# Designing an antibody Fv against a DNA ligase BRCT domain

Charged side chains, small nonpolar patches and exposed backbone lie side by side at this site on the BRCT domain of DNA ligase from Sorangium cellulosum. A binder has to cover the nonpolar parts while offering partners to the polar groups it takes away from water. All structures and binding effects here come from computational prediction and are at best plausible estimates, with nothing measured.

Target: EAEGPLAGLTFCFTGAGARPRGELTHLVESSGGRVLNSVTKELNYLVIADVASTSSKAVKARKYGTKLITEDDLDKLIAERRGG

Starting Fv: VH: QVQLQQSDAELVKPGASVKISCKASGYDITLYNMHWVKQKPEQGLEWIGYILLDRGTTKYNEKFKGKATLTADKSSSTAYMQLNSLTSEDSAVYFCKMQRFGYWGQGTTLTVSS VL: DIVMTQSQKFMSTSLGNRVSVTCKASQNVNDYLAWFQQKPGQSPKTLIYSATTRASGVPDRFTGSGSGTDFTLTINNVQSEDLAEYFCQQYYRAPRTFGGGTKLEIK

Predicted structure:
């Protein structure tokens, strides 16, 4: 099983995004990451359309120190982590 | 500027344990895995494992399970590797390496001498 | 484990020449292949990642090629500072593994 550029990282998705949730889940998992269904203390990233959002998931994520990123930021993170 | 600063060389006796540190600066430690690599003269490089400093998630080369323990202190941006039950086979230079672009620490020489 | 083989342990060349260091993987690693340079007494330095992408600050006389199982690091116009050992590493699958190294000597 391939290691992948997102090895060790956990992600949760919220809100309507540019890509279908199934495609985003596949992207994360095929890159070695894990997708969680909720914002918990172990979550590394919340993927959200507007990182300035005041939604309940965004507020909870900020409370736990979770990074809020966009889909474009996710693509950048994957690319940056490919460097070994 | 990304920098990985490792602790000083160690001279220890067989059977002891040692804890090597790797302090990261110049980047967000939650973004990248910190890898550890062993190098013996004339024997090349061996991957020990990684830790993600954000949550302490680890993965080990099976060869080093029980020998190496990887930990991290997020507040000080420092990764640690503890090596247990030292023998002469553990004498080596140990590197930390950030996953992104292969930034390497300067190395920590461990000498296990009877 | 994926075995990385660098069949040439030593290579000797002259300034200005072109040299090629080869690396063979025992199974497909796609492009998850890095090249490192290690000068005597120093830590390794990443030259190439993703098989062909030069790391920041690496001169363009270093090029990487190949995919799958057969990889080459080519050094054009060899300079005196290129005296070093060169390692390949696959990072496709844990455990990450390194080639045995190729020492380049400059006559």

Numbering runs sequentially along each chain. Binder residues are labelled heavy or light, and all others belong to the target.

At the start, the heavy chain meets the loop at A7 and G8, the stretch from K41 to Y45, K67, and the helix carrying E80 and R81. The light chain reaches E1 to E3 and the tail from R82 to G84. Each design is compared with the parent sequence, meaning the best one so far.

## 1. Heavy L53P

With heavy L53P, the modelled interface improves. Neither residue at this CDR-H2 position keeps steady contact with the target, but the neighbours shift: heavy D54 takes over the salt bridge to K67 from heavy D28, and heavy R55 gains a hydrogen bond to the Y64 backbone. Proline restricts backbone motion and may hold the loop in a useful shape. The edit is carried forward.

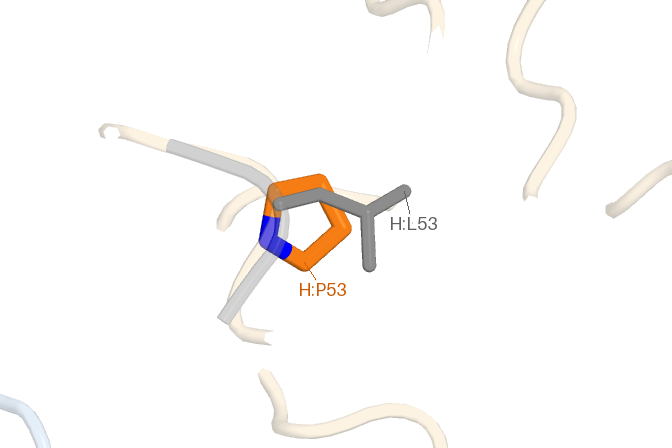
Heavy L53P, with the old side chain gray and the new one orange; target residues, blue in these close-ups, are too distant to appear here. The close-ups each come from a single predicted structure, whose polar contacts are dashed; only those that persist from model to model count as bonds in the text.

## 2. Heavy T57V

The modelled interface deteriorates with heavy T57V. Both residues only graze G8 from CDR-H2, while heavy R55 gains contact with E42 and loses its bond to the Y64 backbone. Valine is close to threonine in shape but lacks the hydroxyl, which may help support the loop. Threonine stays.

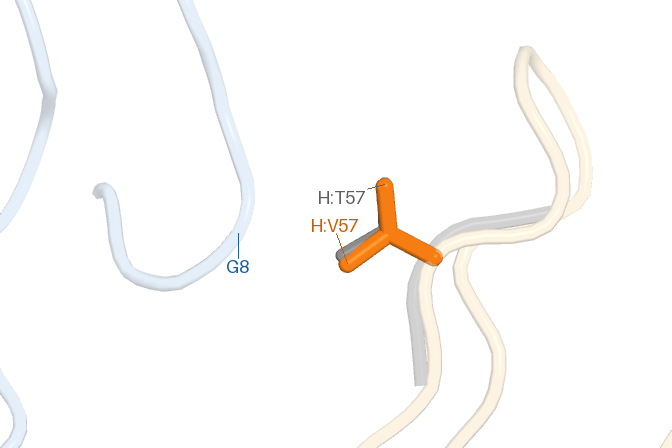
Heavy T57V beside target G8.

## 3. Heavy Y50W

Heavy Y50W leaves the modelled interface essentially unchanged. Tyrosine in CDR-H2 lightly brushes E3, A7 and G8, whereas tryptophan lies against A7 and G8 and hydrogen-bonds to E3. There is apparently room for a larger ring, but the added contacts bring no net benefit, and the parent sequence stands.

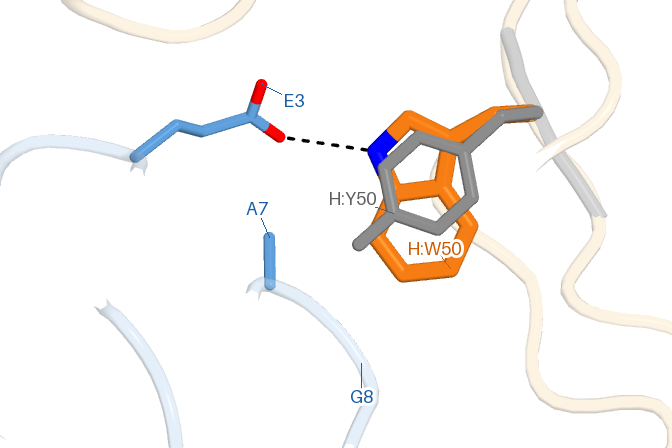
Heavy Y50W with target E3, A7 and G8.

## 4. Heavy Y50K

Heavy Y50K makes the modelled interface deteriorate sharply. Where tyrosine sat lightly against E3, A7 and G8, the lysine design yields no reliable bound arrangement from which to read contacts. Since tryptophan is tolerated, this position probably needs a ring's bulk or copes poorly with a charge. Tyrosine is retained.

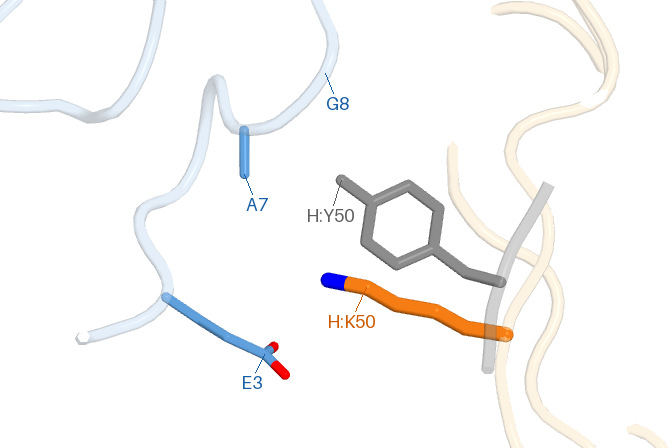
Heavy Y50K with target E3, A7 and G8.

## 5. Heavy L52I

Under heavy L52I, the modelled interface improves. Isoleucine rests against G8 and L9 just as leucine did. Heavy R55 gains contact with E42, while heavy Y32 loses its packing with R81 and heavy N33 its bond to the A7 backbone. These shifts do not explain the gain, though earlier branching may suit this small nonpolar patch. Isoleucine joins the parent sequence.

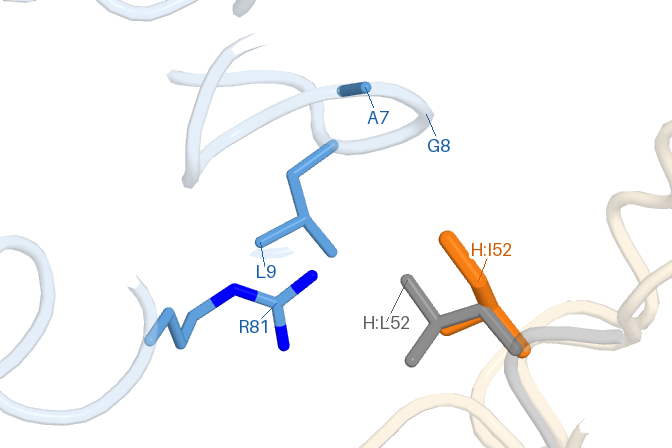
Heavy L52I with target A7, G8, L9 and R81.

## 6. Light Y32R + Y92D

The pair light Y32R + Y92D causes a large deterioration in the modelled interface. In CDR-L1, arginine trades faint contact with P5 and R82 for a hydrogen bond to the target's S30 backbone. In CDR-L3, aspartate keeps the main-chain bond with E3 but loses tyrosine's contact with A2. Light D31 also loses its salt bridge to R82.

The new charges may be repelled by like charges on R82 and E3, but the effects of the edits cannot be separated. Neither is kept.

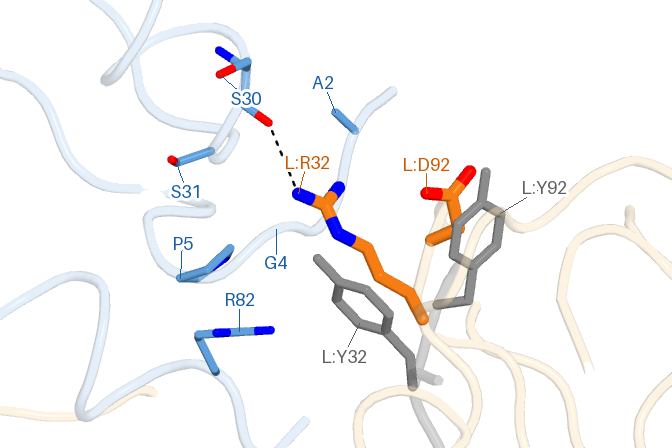
Light Y32R + Y92D with target A2, G4, P5, S30, S31 and R82.

## 7. Heavy N33D

When heavy N33D is introduced, the modelled interface deteriorates. The hydrogen bond from this CDR-H1 position to R81 becomes a salt bridge, and heavy Q99 also engages R81, while heavy R55 loses the Y64 backbone. A carboxylate is costlier to strip of water than an amide, and the ion pair may not repay that cost. Asparagine remains.

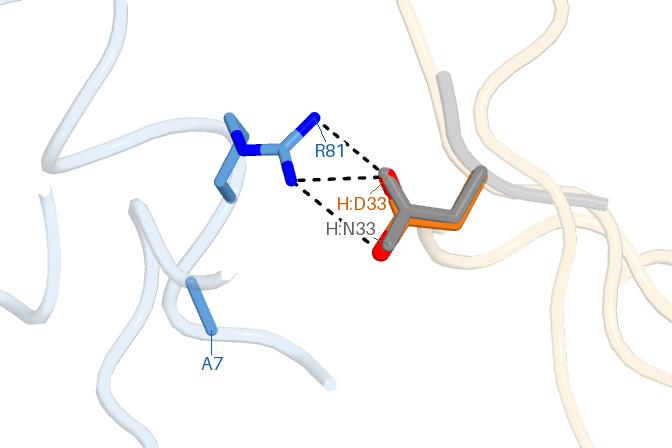
Heavy N33D with target A7 and R81.

## 8. Heavy I29T

Heavy I29T improves the modelled interface. Neither residue has a lasting target contact, yet the rest of CDR-H1 adjusts: heavy L31 settles against N44 and Y45 and heavy Y32 regains R81, although heavy T30 loses a hydrogen bond to K67. The smaller side chain may let its neighbours seat better. This design becomes the parent sequence.

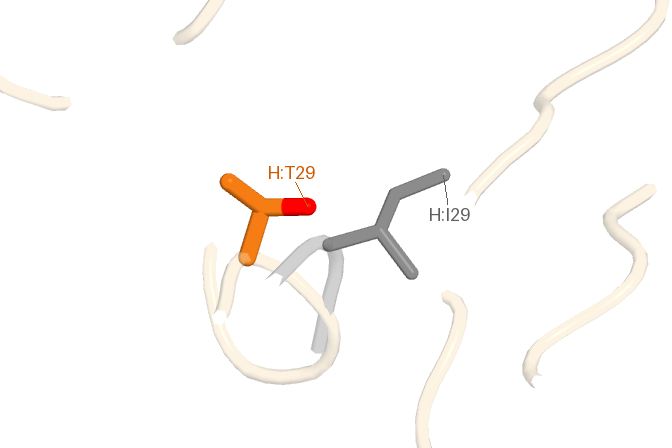
Heavy I29T, with no target residue near enough to draw.

## 9. Heavy L31F

The modelled interface deteriorates markedly with heavy L31F. Leucine nestles against N44, Y45 and K67. Phenylalanine loses all of that packing and keeps only the main-chain hydrogen bond to R81, while heavy R55 lets go of Y64 and T66. A broad, rigid ring seems to fit this spot poorly, and new contacts around A2, A7 and G8 do not compensate. Leucine stays.

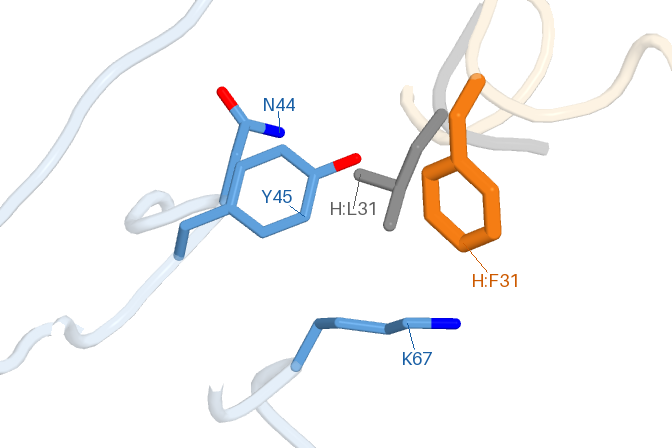
Heavy L31F with target N44, Y45 and K67.

## 10. Heavy L31E

For heavy L31E, the result is a steep deterioration of the modelled interface. Glutamate keeps the main-chain bond to R81 and replaces leucine's packing with a hydrogen bond to Y45 and a salt bridge to K67. Heavy D54 loses N44, and heavy R55 loses Y64 and T66. Taken with phenylalanine, this suggests that the spot favors a snug aliphatic fit, even though its walls offer polar partners. The edit is dropped.

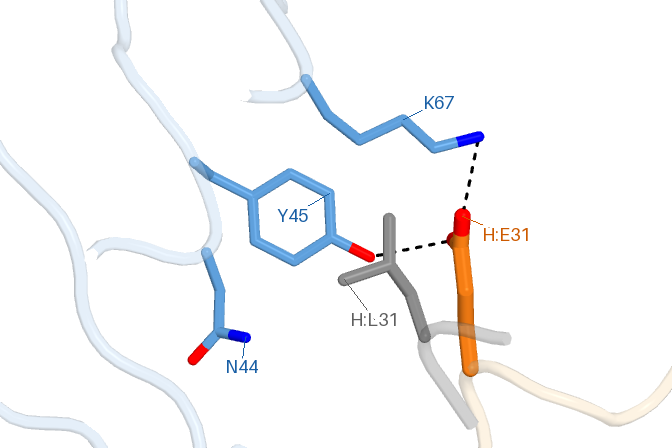
Heavy L31E with target N44, Y45 and K67.

## 11. Light Y92M

With light Y92M, the modelled interface deteriorates. The main-chain bond with E3 survives, but methionine does not cover A2 as tyrosine did. Farther away, heavy K59 gains a salt bridge to E3 and heavy R100 loses its packing with E80. A flexible chain may be a poor substitute for a flat ring over alanine, and tyrosine is kept.

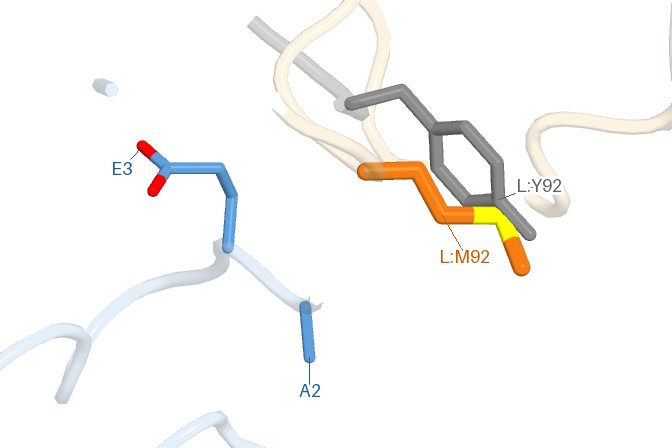
Light Y92M with target A2 and E3.

## 12. Heavy D54Y

Heavy D54Y brings a deterioration in the modelled interface. Aspartate hydrogen-bonds to N44, whereas tyrosine only skims L43, N44 and G65. Next door, heavy R55 loses its bonds to L43, Y64 and T66. Removing a compact charged group probably unsettles this part of CDR-H2, despite new contacts between heavy F101 and E80. Aspartate remains.

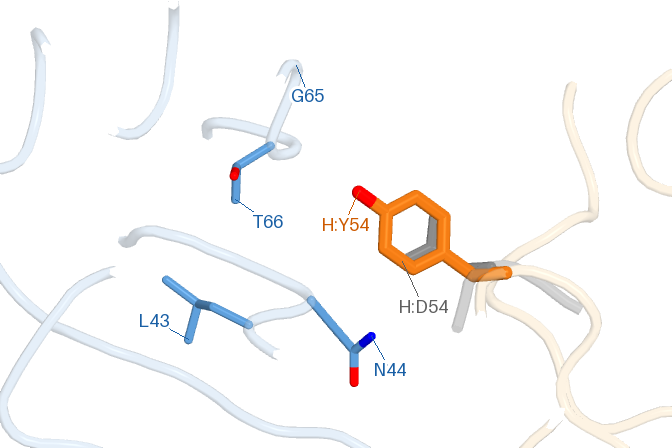
Heavy D54Y with target L43, N44, G65 and T66.

## 13. Heavy K97M

The modelled interface deteriorates under heavy K97M. Lysine in CDR-H3 donates a hydrogen bond to the backbone of G84, the last residue of the target chain. Methionine has a similar reach but no donor or charge, and makes no stable contact. That loss likely outweighs the new contact between light Y91 and G83, so lysine stays.

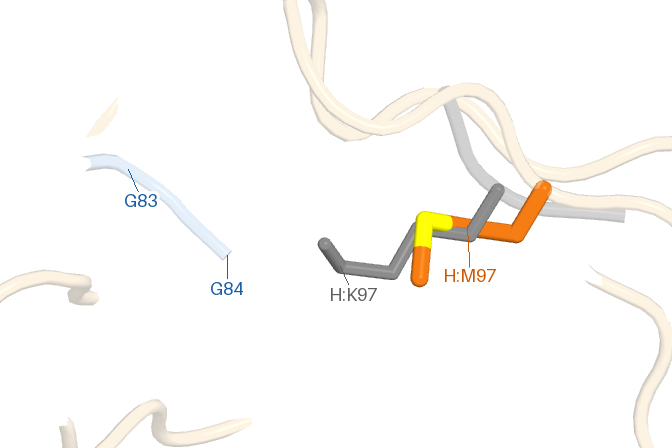
Heavy K97M with target G83 and G84.

## 14. Heavy R100H

Heavy R100H makes no appreciable difference to the modelled interface. Histidine still leans on E80 from CDR-H3 but lacks arginine's salt bridge. Light Y91 gains contact with G83, and heavy Y32 loses its packing with R81. The ion pair appears dispensable, perhaps because water competes for it. The parent sequence keeps arginine.

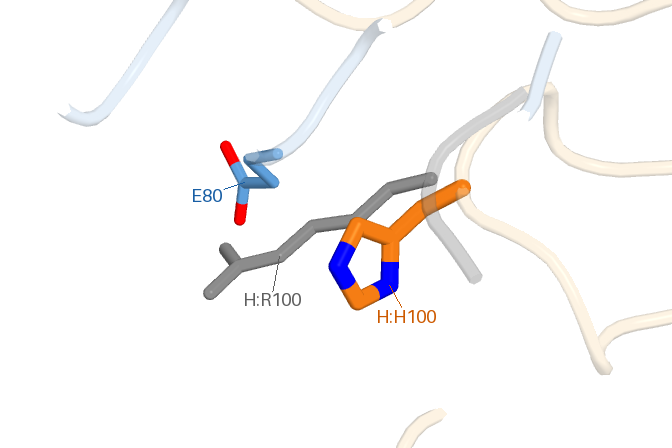
Heavy R100H beside target E80.

## 15. Heavy D54N

After heavy D54N, the modelled interface deteriorates severely. Asparagine preserves the hydrogen bond to N44, though heavy R55 loses Y64 and T66. Since both neutral replacements fare poorly, the negative charge itself probably matters, perhaps by organizing the loop or complementing nearby K67. The contacts do not explain why the subtler edit costs more than tyrosine. Aspartate is retained.

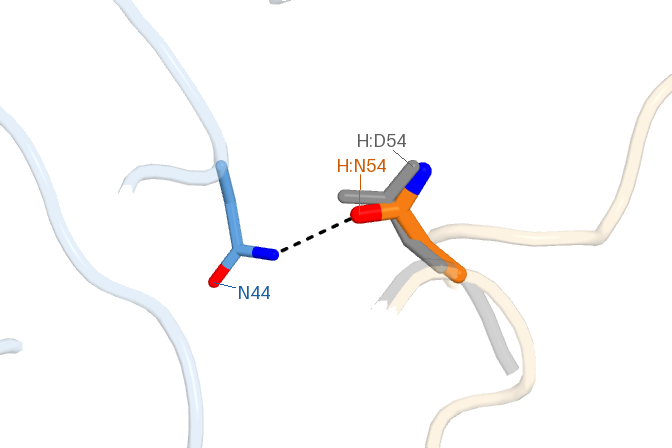
Heavy D54N beside target N44.

## 16. Light Y92F

The modelled interface holds level with light Y92F. Phenylalanine reproduces tyrosine's contact with A2 and its main-chain bond with E3. Set beside methionine, this suggests that the ring is the useful part and the hydroxyl is optional. The parent sequence is unchanged.

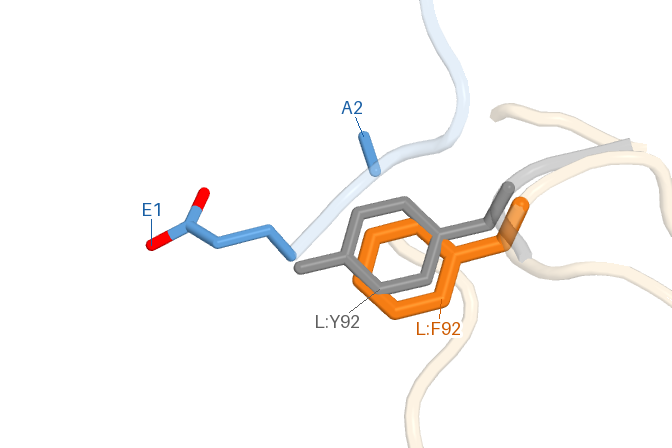
Light Y92F with target E1 and A2.

## 17. Heavy T57I

Heavy T57I leads to a pronounced deterioration of the modelled interface. Like threonine, isoleucine scarcely reaches G8. Heavy R55 loses Y64 and T66, while heavy D28 regains its K67 salt bridge and heavy F101 meets E80. As with valine, the missing hydroxyl may disturb the loop, and extra bulk could add to the cost. Threonine stays.

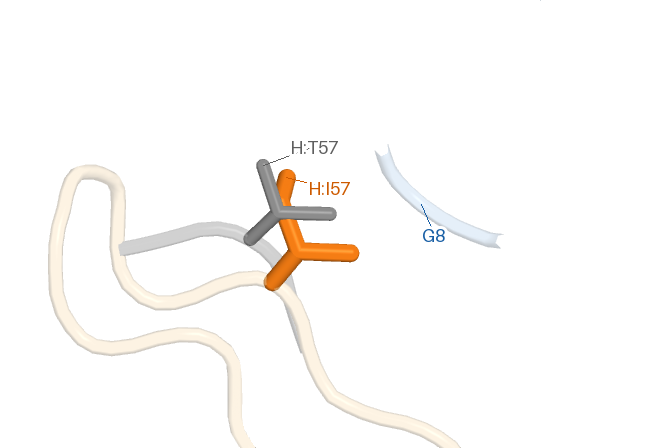
Heavy T57I beside target G8.

## 18. Heavy Y32F + R55K

With heavy Y32F + R55K, the modelled interface improves. Phenylalanine gives up tyrosine's hydrogen bond to E80 and lies against that residue as well as L77 and R81. Lysine keeps arginine's contact with E42 and its bond to the K41 backbone, but drops those to L43, Y64 and T66. Heavy D28 pairs with K67 and heavy F101 gains packing and a main-chain bond with E80, while light D31 loses its salt bridge to R82.

Closer cover of the helix may be responsible, but neither edit is tested alone. Both are carried forward. The Y64 and T66 bonds are evidently not essential, so their loss in earlier designs may be more symptom than cause.

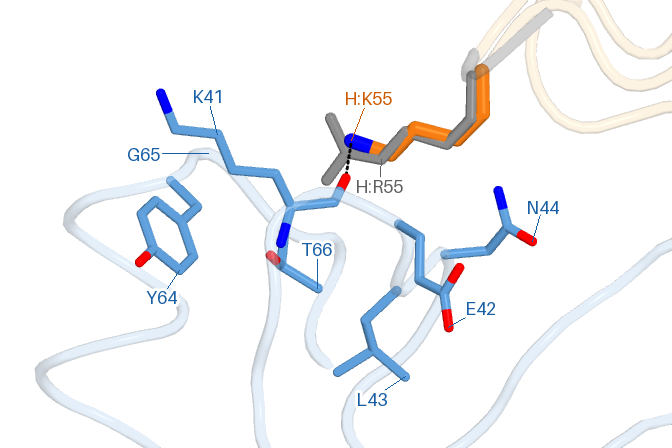
Heavy Y32F + R55K with target K41, E42, L43, N44, Y64, G65 and T66.

## What this target wants from a binder

The best design overall carries heavy I29T + Y32F + L52I + L53P + R55K and the original light chain. Its modelled interface is confidently predicted and greatly improved over the start.

Final Fv: VH: QVQLQQSDAELVKPGASVKISCKASGYDTTLFNMHWVKQKPEQGLEWIGYIIPDKGTTKYNEKFKGKATLTADKSSSTAYMQLNSLTSEDSAVYFCKMQRFGYWGQGTTLTVSS VL: DIVMTQSQKFMSTSLGNRVSVTCKASQNVNDYLAWFQQKPGQSPKTLIYSATTRASGVPDRFTGSGSGTDFTLTINNVQSEDLAEYFCQQYYRAPRTFGGGTKLEIK

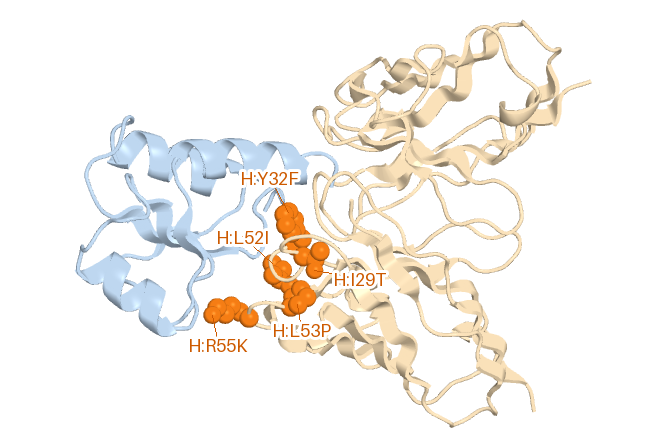
The final complex, with the target pale blue, the binder pale orange and side chains that differ from the start as orange spheres.

The predictions favor well-fitted nonpolar side chains: leucine at heavy 31 against Y45 and K67, isoleucine at heavy 52 over G8 and L9, and aromatic rings at heavy 50 and light 92. Phenylalanine at heavy 32 covers the helix from L77 to R81, with support only in combination with lysine at heavy 55. Behind the contact surface, proline at heavy 53 and threonine at heavy 29 help, presumably by shaping their loops.

Among polar residues, the predictions favor neutral asparagine at heavy 33 facing R81, aspartate at heavy 54 by N44, threonine at heavy 57, and lysine at heavy 97 for the G84 backbone. Light Y91 and light R96 also hold the target's tail, though neither is varied. Heavy 100 accepts arginine or histidine.

They disfavor new charges at heavy 31, 33 and 50, a ring at heavy 31, neutral replacements at heavy 54 and 97, aliphatic substitutes at heavy 57, and loss of the ring at light 92. On this surface, an added salt bridge or hydrogen bond is by itself a poor guide to predicted binding.